Researcher: The target is a response regulator domain-containing protein from Hyphomicrobiales, possibly just one domain of it. The site is mostly helical, with some loop residues, and the binder is an antibody Fv.

Target: MERPRINGASRTEISPDLSSRERECILWVARGKSSWDIGHILGISDNTVNFHIKNAMRKLEVSSRTVAAVKALNSGIIEL

Starting Fv: VH: EVQLVQSGAEVKKPGSSVKVSCKASGYTFTDYNMHWVRQAPGQSLEWIGYIIPENGNTDYNQKFKNRATLTVDNPTNTAYMELSSLRSEDTAFYYCVNLYLPNYYWGQGTLVTVSS VL: DIQLTQSPSTLSASVGDRVTITCRASESLRKSHKAGLTWFQQKPGKAPKLLMYAGDYPGSGVPSRFSGSGSGTEFTLTISSLQPDDFATYYCQQNDGGVWSFGQGTKVEVK

A model of the two together, with the target as the first chain:
Amino acid sequence: MERPRINGASRTEISPDLSSRERECILWVARGKSSWDIGHILGISDNTVNFHIKNAMRKLEVSSRTVAAVKALNSGIIEL
Amino acid sequence: EVQLVQSGAEVKKPGSSVKVSCKASGYTFTDYNMHWVRQAPGQSLEWIGYIIPENGNTDYNQKFKNRATLTVDNPTNTAYMELSSLRSEDTAFYYCVNLYLPNYYWGQGTLVTVSS
Amino acid sequence: DIQLTQSPSTLSASVGDRVTITCRASESLRKSHKAGLTWFQQKPGKAPKLLMYAGDYPGSGVPSRFSGSGSGTEFTLTISSLQPDDFATYYCQQNDGGVWSFGQGTKVEVK
Repeated sequence: MERPRINGASRTEISPDLSSRERECILWVARGKSSWDIGHILGISDNTVNFHIKNAMRKLEVSSRTVAAVKALNSGIIEL
Repeated sequence: EVQLVQSGAEVKKPGSSVKVSCKASGYTFTDYNMHWVRQAPGQSLEWIGYIIPENGNTDYNQKFKNRATLTVDNPTNTAYMELSSLRSEDTAFYYCVNLYLPNYYWGQGTLVTVSS
Repeated sequence: DIQLTQSPSTLSASVGDRVTITCRASESLRKSHKAGLTWFQQKPGKAPKLLMYAGDYPGSGVPSRFSGSGSGTEFTLTISSLQPDDFATYYCQQNDGGVWSFGQGTKVEVK
């Protein structure tokens, strides 16, 4: 219930910890695939893909999937 | 690193059932679907179905829907495939398969032989 | 229900040949697509190995002589210069949101 705090260390570039599914979905967004495509690649529904993308966007503090993909690439969370 | 280790070969009589196990390691078991595929000797691949370990939901090839049962035991990272009312044409290698791109991880296969 | 038909069923080839294997989906275009199209290689006594996924992405460690192409209902796997390790059976697979269909296989054997 208490959230972790960074004790005494000021780290302005701490990368969010995306789940394996969130990383996979964002990687395919970065490769220009739609949620429909991603669902077929990963063998899950496009609603499930959208859920993971929205969670990744929330963790990355961005409001679009394109910006999420760019931020994840720049942070080293995913690699093409 | 990802490994799927299946139970050993089985010899069964027609009309009986078989239950094949698949123990997974090297990934978060509940995050990924487990598929089952069989291959009769010298024949093509045939999809049986999948199970979603998180909630136990399944989807089956219509051919197997009334005879195949897929289950999981999440604490032991183990998936199971049970096939009932066995016939000689069910003689095949049975594989568990995990889709974890850029790989498909296959178990080593379990030969089930159905003979009288 | 997507049915996949591979051609040819058997192919005799020599080392160095360019090899092309075709996978054709039964007509349902909305269910057959590049995103779900996978190729496997299988050698006797072994489980299949991922070769290509999403039509043209290589699996881990797959040599660059393997390539995939196609769209709609027709897809191809090409081996630009056949090597001795490439004599095997090849399967296409359509992944339709978790529902899998397999082609009947193409055996590539020594001429």

Modeller: Every structure and outcome here is computed, not measured. Numbering runs sequentially along each chain, without an antibody scheme.

Researcher: Take phenylalanine in place of heavy-chain Leu101, methionine in place of heavy-chain Pro102 and arginine in place of light-chain Gly97. The leucine rests against target Ile41 and Leu42, the proline has no lasting contact, and the glycine grazes Gly39, His40, Gly43 and Ile44.

Modeller: This mutant ranks far better and becomes the running best. Phe101 meets target Ser20, Arg23 and Glu24, its backbone hydrogen-bonding to Glu24. Met102 reaches target Trp28, and Arg97 covers target Gly39, His40 and Ile44. Broader packing probably helps, though no mutation can be credited alone.

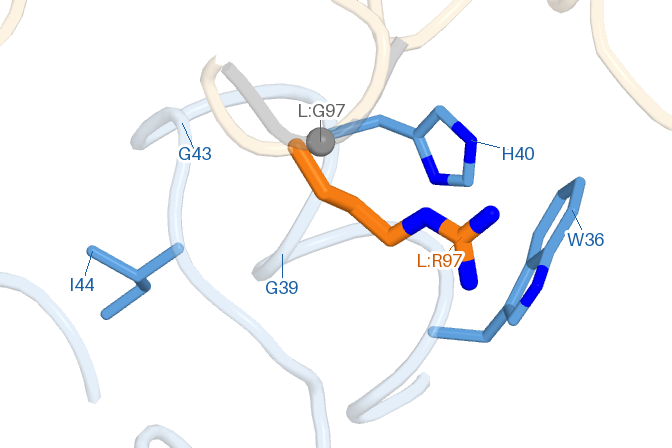
Arginine (orange) in place of light-chain Gly97 (gray), with target residues including Gly39, His40 and Ile44 (blue). The close-ups each come from a single predicted structure, whose polar contacts are dashed; only those that persist from model to model count as bonds in the text.

Researcher: What about light-chain methionine in place of Ala35, which touches target Asp37 and Ile41, and leucine in place of Gly55, which has no stable contact?

Modeller: They are expected to help, and both carry forward. Met35 keeps the same partners, perhaps filling the space more fully, while Leu55 stays off the target.

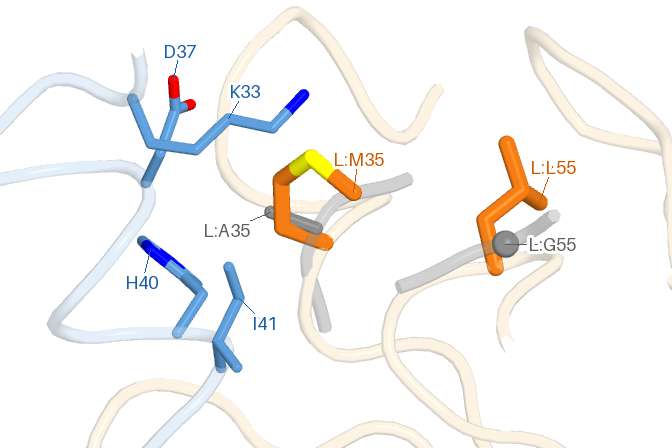
Light-chain Met35 and Leu55, with target Lys33, Asp37, His40 and Ile41.

Researcher: And glutamine in place of heavy-chain Tyr32, with histidine in place of light-chain Ser32? The tyrosine lies against target Ser20, Arg21 and Glu24, the serine against Trp36, Asp37 and His40, and both make hydrogen bonds.

Modeller: That ranks far worse, with no reliable binding pose. Disturbing both polar patches may be responsible.

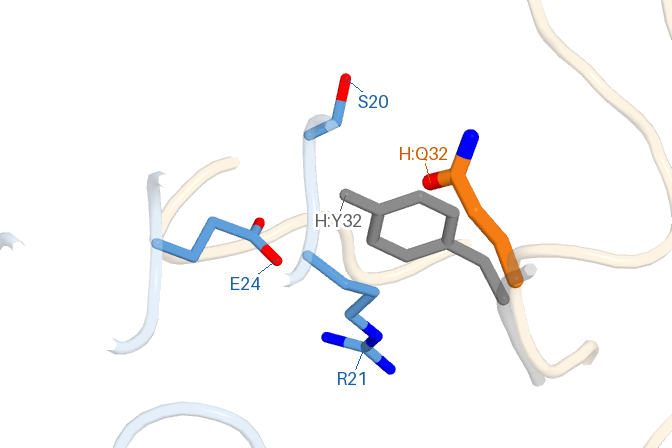
Heavy-chain Gln32 laid onto the earlier pose, with target Ser20, Arg21 and Glu24.

Researcher: Consider tyrosine in place of heavy-chain Phe101, plus light-chain isoleucine in place of Tyr57 and tyrosine in place of Gly98. Phe101 contacts target Ser20, Arg23 and Glu24, Tyr57 touches target Trp28, and Gly98 shares a backbone hydrogen bond with target Gly43.

Modeller: These are expected to hurt badly. The antibody cannot be placed confidently, so contacts offer no explanation.

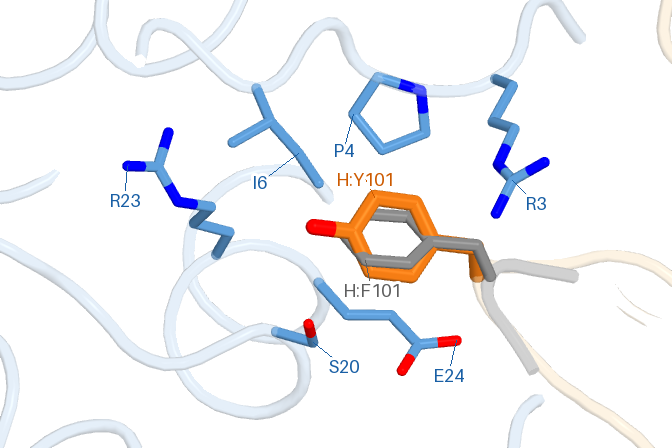
Tyrosine in place of heavy-chain Phe101, with target residues including Ser20, Arg23 and Glu24.

Researcher: How about heavy-chain aspartate in place of Ile52 and lysine in place of Glu54? Neither original residue consistently touches the target.

Modeller: The mutant ranks better and is the new running best. The new residues make no steady contact either, leaving the gain unexplained.

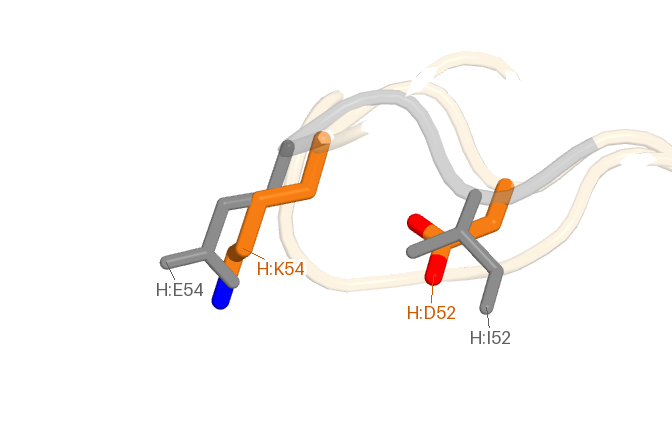
Heavy-chain Asp52 and Lys54, with no target residue close enough to draw.

Researcher: Suppose we have threonine in place of heavy-chain Tyr100, with light-chain arginine in place of Ser32 and tryptophan in place of Tyr57. Tyr100 hydrogen-bonds to target Ser20, Ser32 to target Asp37, and Tyr57 touches target Trp28 and Arg31.

Modeller: It ranks much worse. Trp57 keeps its partners, but Thr100 only brushes target Glu24, and Arg32 trades the Asp37 bond for a backbone bond to target His40. Heavy-chain Phe101 also loses packing, so the hold on that helix probably loosens.

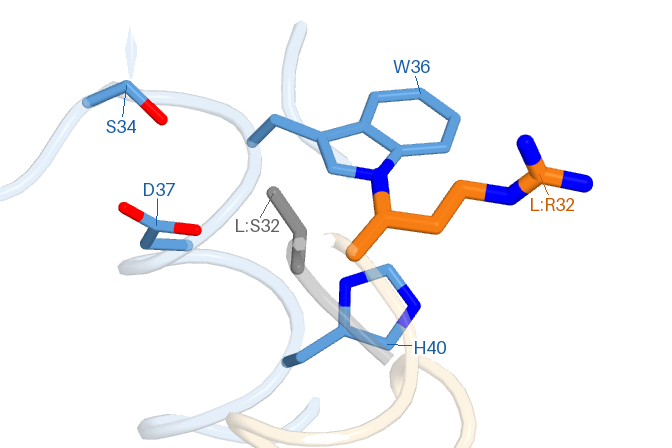
Arginine in place of light-chain Ser32, with target Trp36, Asp37 and His40.

Researcher: What of heavy-chain phenylalanine in place of Tyr32 and arginine in place of Phe101? Both old residues touch target Ser20 and hydrogen-bond to Glu24.

Modeller: The pair is expected to hurt greatly. Phe32 lacks the hydroxyl for the Glu24 bond. Arg101 keeps its backbone bond but brings positive charge close to target Arg23. Either could be costly.

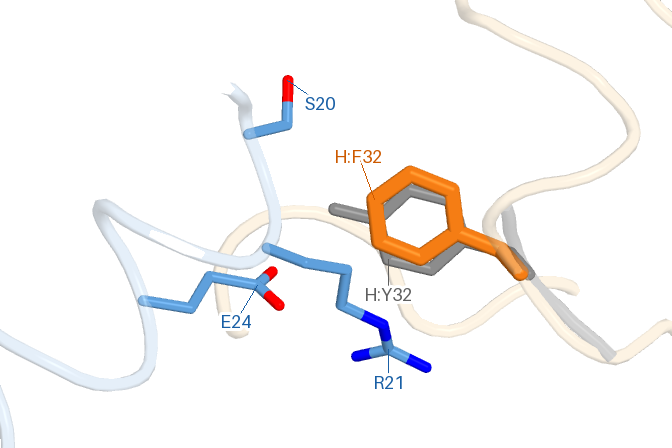
Phenylalanine in place of heavy-chain Tyr32, with target Ser20, Arg21 and Glu24.

Researcher: And phenylalanine in place of heavy-chain Tyr32 with aspartate in place of light-chain Gly98? The originals bond to target Glu24 and Gly43, respectively.

Modeller: This ranks far worse and has no dependable pose. The missing hydroxyl is a suspect, as is the loss of glycine's backbone freedom.

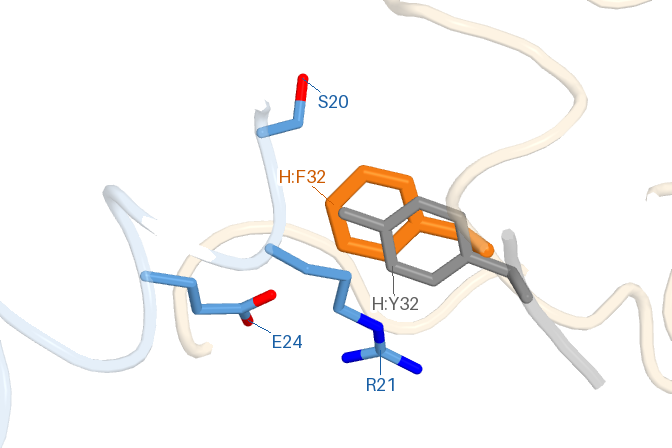
Heavy-chain Phe32, with target Ser20, Arg21 and Glu24.

Researcher: In the light chain, take serine in place of Asn95, threonine in place of Arg97 and asparagine in place of Gly98. Asn95 skims target His40 and Gly43, Arg97 covers target Gly39, His40 and Ile44, and Gly98 bonds to Gly43.

Modeller: Together they rank much worse. Asn98 still bonds to the target's Gly43 backbone, but Ser95 and Thr97 have no steady contact. Threonine is probably too short to stand in for arginine.

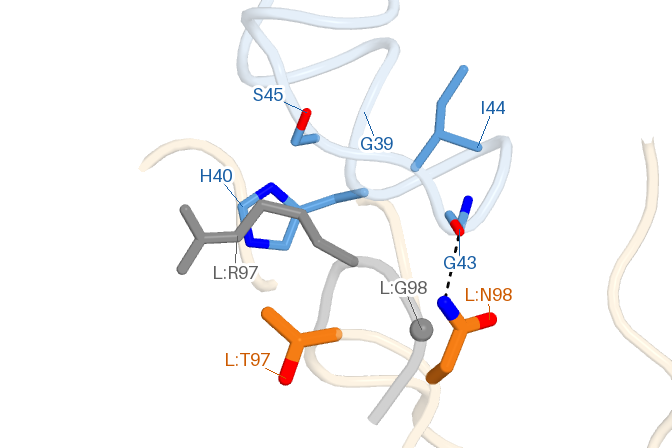
Light-chain Thr97 and Asn98, with target Gly39, His40, Gly43 and Ile44.

Researcher: What about heavy-chain isoleucine in place of Tyr32 and methionine in place of Leu99, with lysine in place of light-chain Arg97? Tyr32 bonds to target Glu24, Leu99 touches target Leu42, and Arg97 bonds to target His40.

Modeller: They are expected to hurt considerably. Met99 retains Leu42, but Ile32 and Lys97 hardly touch the target. Those weakened contacts seem the likelier cause.

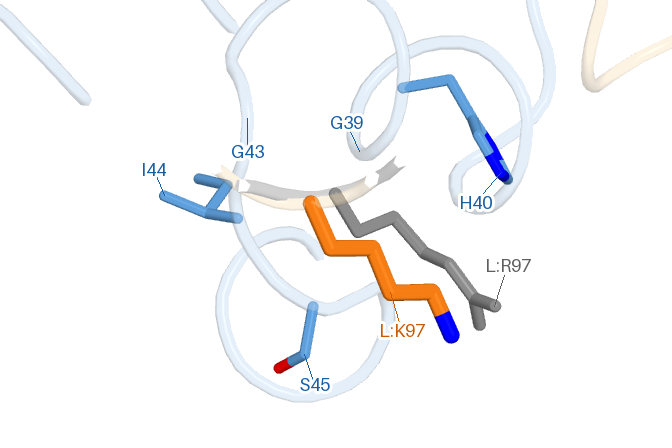
Lysine in place of light-chain Arg97, with target His40, Gly43 and Ile44.

Researcher: Consider leucine in place of heavy-chain Phe101, which meets target Ser20, Arg23 and Glu24, and serine in place of light-chain Tyr53, a framework residue against target Trp28.

Modeller: That mutant ranks far worse. Leu101 keeps the backbone bond but misses target Arg23, and Ser53 scarcely reaches Trp28. Both rings apparently supply packing that these smaller side chains cannot.

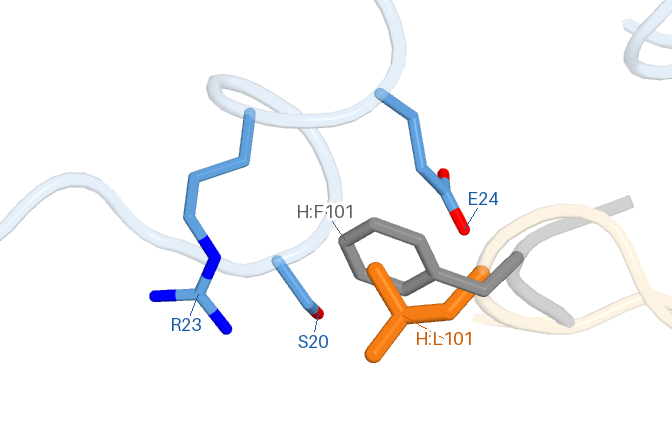
Leucine in place of heavy-chain Phe101, with target Ser20, Arg23 and Glu24.

Researcher: And threonine in place of heavy-chain Asn103, with serine in place of light-chain Lys34? Neither old residue has a persistent target contact.

Modeller: Those are expected to help, and they join the running best. Neither new residue engages the target, and light-chain Tyr57 loses contact with target Arg31, so the contacts don't account for the improvement.

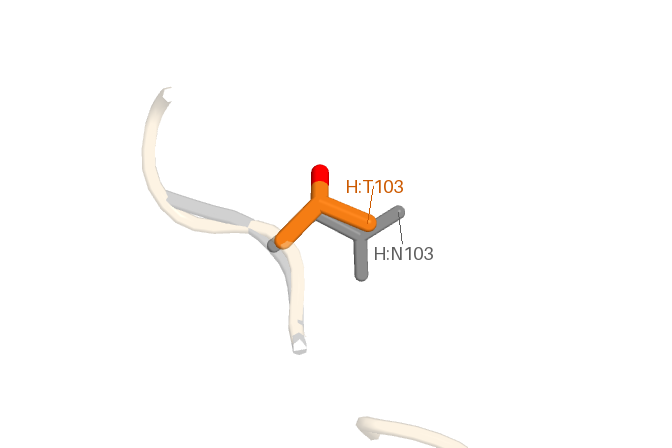
Threonine in place of heavy-chain Asn103, with no target residue near enough to show.

Researcher: Take isoleucine in place of heavy-chain Leu99 and lysine in place of light-chain Arg97. The leucine sits against target Leu42, and the arginine now spans Trp36, Gly39, His40 and Ile44.

Modeller: It ranks much worse. Lys97 gains a salt bridge to target Asp46 but gives up Trp36 and Gly39. Ile99 only grazes target Leu42, and light-chain His33 loses its bond to target Asp37. Shape seems to matter here, beyond conserving charge or hydrophobicity.

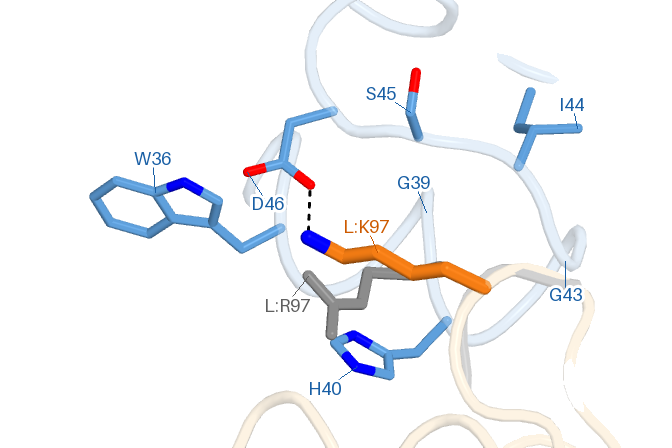
Lysine in place of light-chain Arg97, with target Trp36, His40, Ile44 and Asp46.

Researcher: How about light-chain phenylalanine in place of Tyr53 and leucine in place of Tyr57? Both tyrosines lean on target Trp28.

Modeller: The pair ranks worse. Both replacements still touch Trp28, and Phe53 picks up target Ile41 as light-chain Ala54 loses it. Tyrosine may suit this edge better, but the contacts say little.

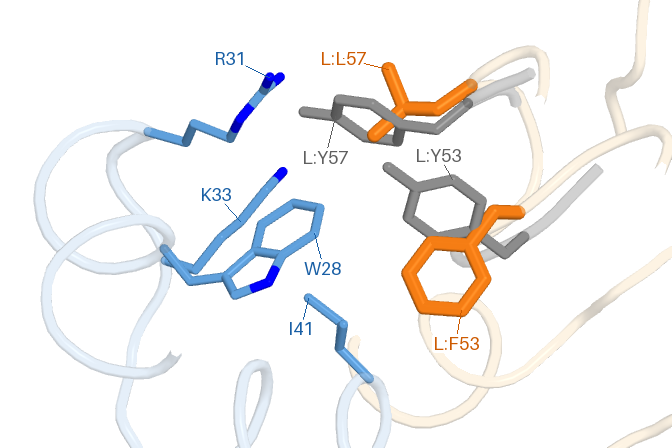
Light-chain Phe53 and Leu57, with target Trp28, Arg31, Lys33 and Ile41.

Researcher: What of heavy-chain glycine in place of Asp31 and serine in place of Leu99? The aspartate's backbone bonds to target Arg21, and the leucine contacts Leu42.

Modeller: These are expected to hurt badly. Gly31 preserves the backbone bond, whereas Ser99 leaves target Leu42 and heavy-chain Tyr100 loses its bond to target Ser20. Lost hydrophobic packing is a plausible cause.

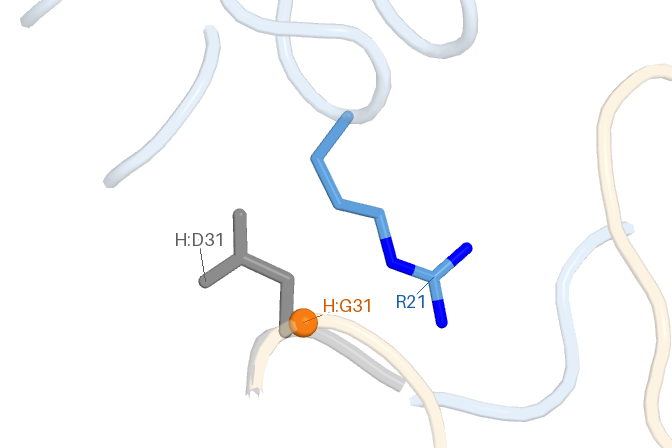
Glycine in place of heavy-chain Asp31, with target Arg21.

Researcher: Consider leucine in place of heavy-chain Met102, with light-chain alanine in place of Met35 and leucine in place of Arg97. On the target, the first touches Trp28, the second Lys33, Asp37 and Ile41, and the third Trp36, Gly39, His40 and Ile44.

Modeller: This ranks far worse. Leu102 adds target Leu27, but Ala35 keeps only target Asp37, and Leu97 only target Gly39 and His40. The shorter light-chain residues probably cover too little.

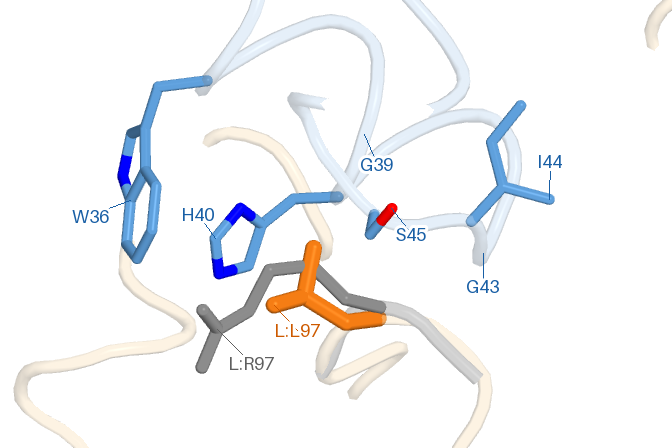
Leucine in place of light-chain Arg97, with target Trp36, Gly39, His40 and Ile44.

Researcher: And heavy-chain phenylalanine in place of Tyr32, which bonds to target Glu24, with tyrosine in place of Leu99, which meets target Leu42?

Modeller: They are expected to hurt greatly. Tyr99 still contacts Leu42, but Phe32 loses Glu24. That again suggests the hydroxyl matters, although the bulkier Tyr99 may contribute.

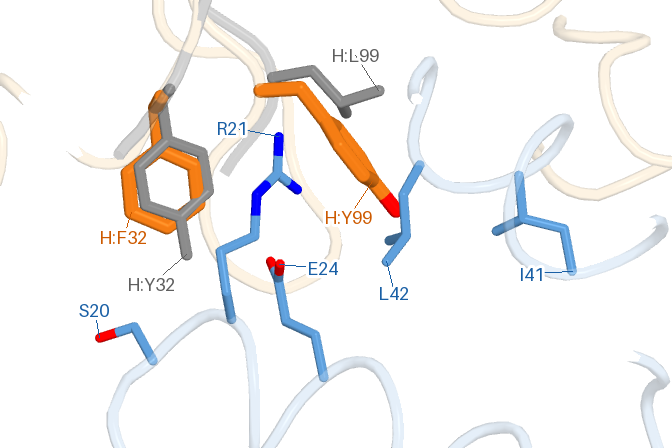
Heavy-chain Phe32 and Tyr99, with target Ser20, Arg21, Glu24 and Leu42.

Researcher: What about light-chain phenylalanine in place of Tyr57 and leucine in place of Asn95? The tyrosine touches target Trp28, and the asparagine skims His40 through Gly43.

Modeller: The mutant ranks much worse. Both positions keep their contacts, but heavy-chain Leu99 and Met102 lose target Leu42 and Trp28, respectively. The effect may be indirect, through a shifted fit.

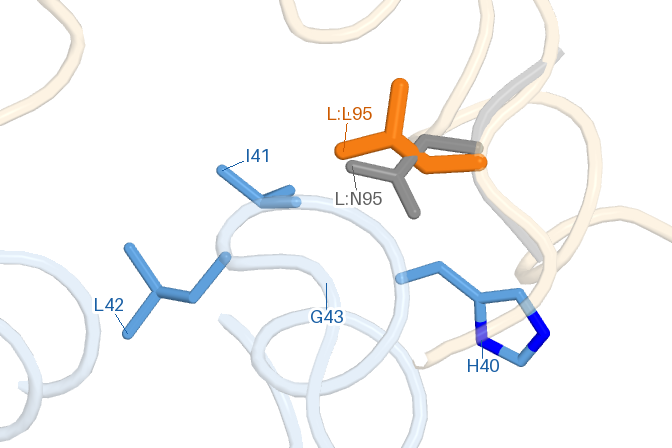
Leucine in place of light-chain Asn95, with target His40, Ile41, Leu42 and Gly43.

Researcher: Which design is best overall?

Modeller: The one carrying heavy-chain Asp52, Lys54, Phe101, Met102 and Thr103, and light-chain Ser34, Met35, Leu55 and Arg97. It ranks far better than the start, with a confidently predicted interface.

Its sequence: VH: EVQLVQSGAEVKKPGSSVKVSCKASGYTFTDYNMHWVRQAPGQSLEWIGYIDPKNGNTDYNQKFKNRATLTVDNPTNTAYMELSSLRSEDTAFYYCVNLYFMTYYWGQGTLVTVSS VL: DIQLTQSPSTLSASVGDRVTITCRASESLRKSHSMGLTWFQQKPGKAPKLLMYALDYPGSGVPSRFSGSGSGTEFTLTISSLQPDDFATYYCQQNDRGVWSFGQGTKVEVK

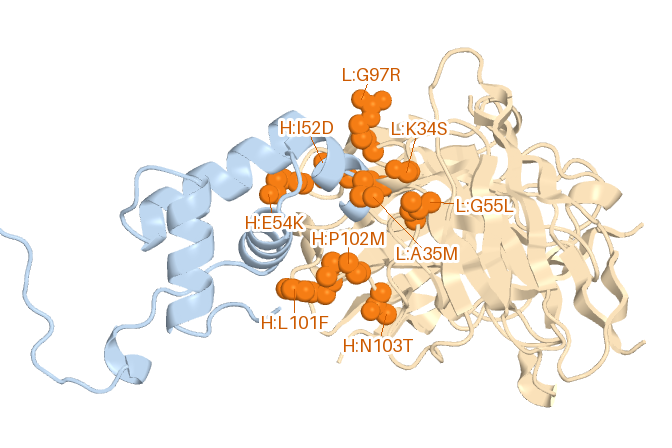
The final complex, with the target pale blue, the binder pale orange and changed side chains as orange spheres.

Researcher: So what does this target want from a binder?

Modeller: Around target Ser20 to Glu24, the predictions favor heavy-chain aromatics: Tyr32 with its hydroxyl bonded to Glu24, Tyr100 bonded to Ser20, and Phe101 packed along the helix. They favor heavy-chain Leu99 against target Leu42, and heavy-chain Met102 with light-chain Tyr53 and Tyr57 around target Trp28.

Across target Lys33 to Ile44, they favor long light-chain side chains, Met35 and Arg97. Light-chain His33, Asp96 and the Gly98 backbone add hydrogen bonds to target Asp37, His40 and Gly43, respectively.

They disfavor shortening the packing residues, removing the heavy-chain Tyr32 hydroxyl, putting positive charge beside target Arg23, or replacing light-chain Gly98. Even lysine in place of light-chain Arg97 appears only in mutants that rank far worse. Because the mutations all come in groups, each preference at a single position remains an inference.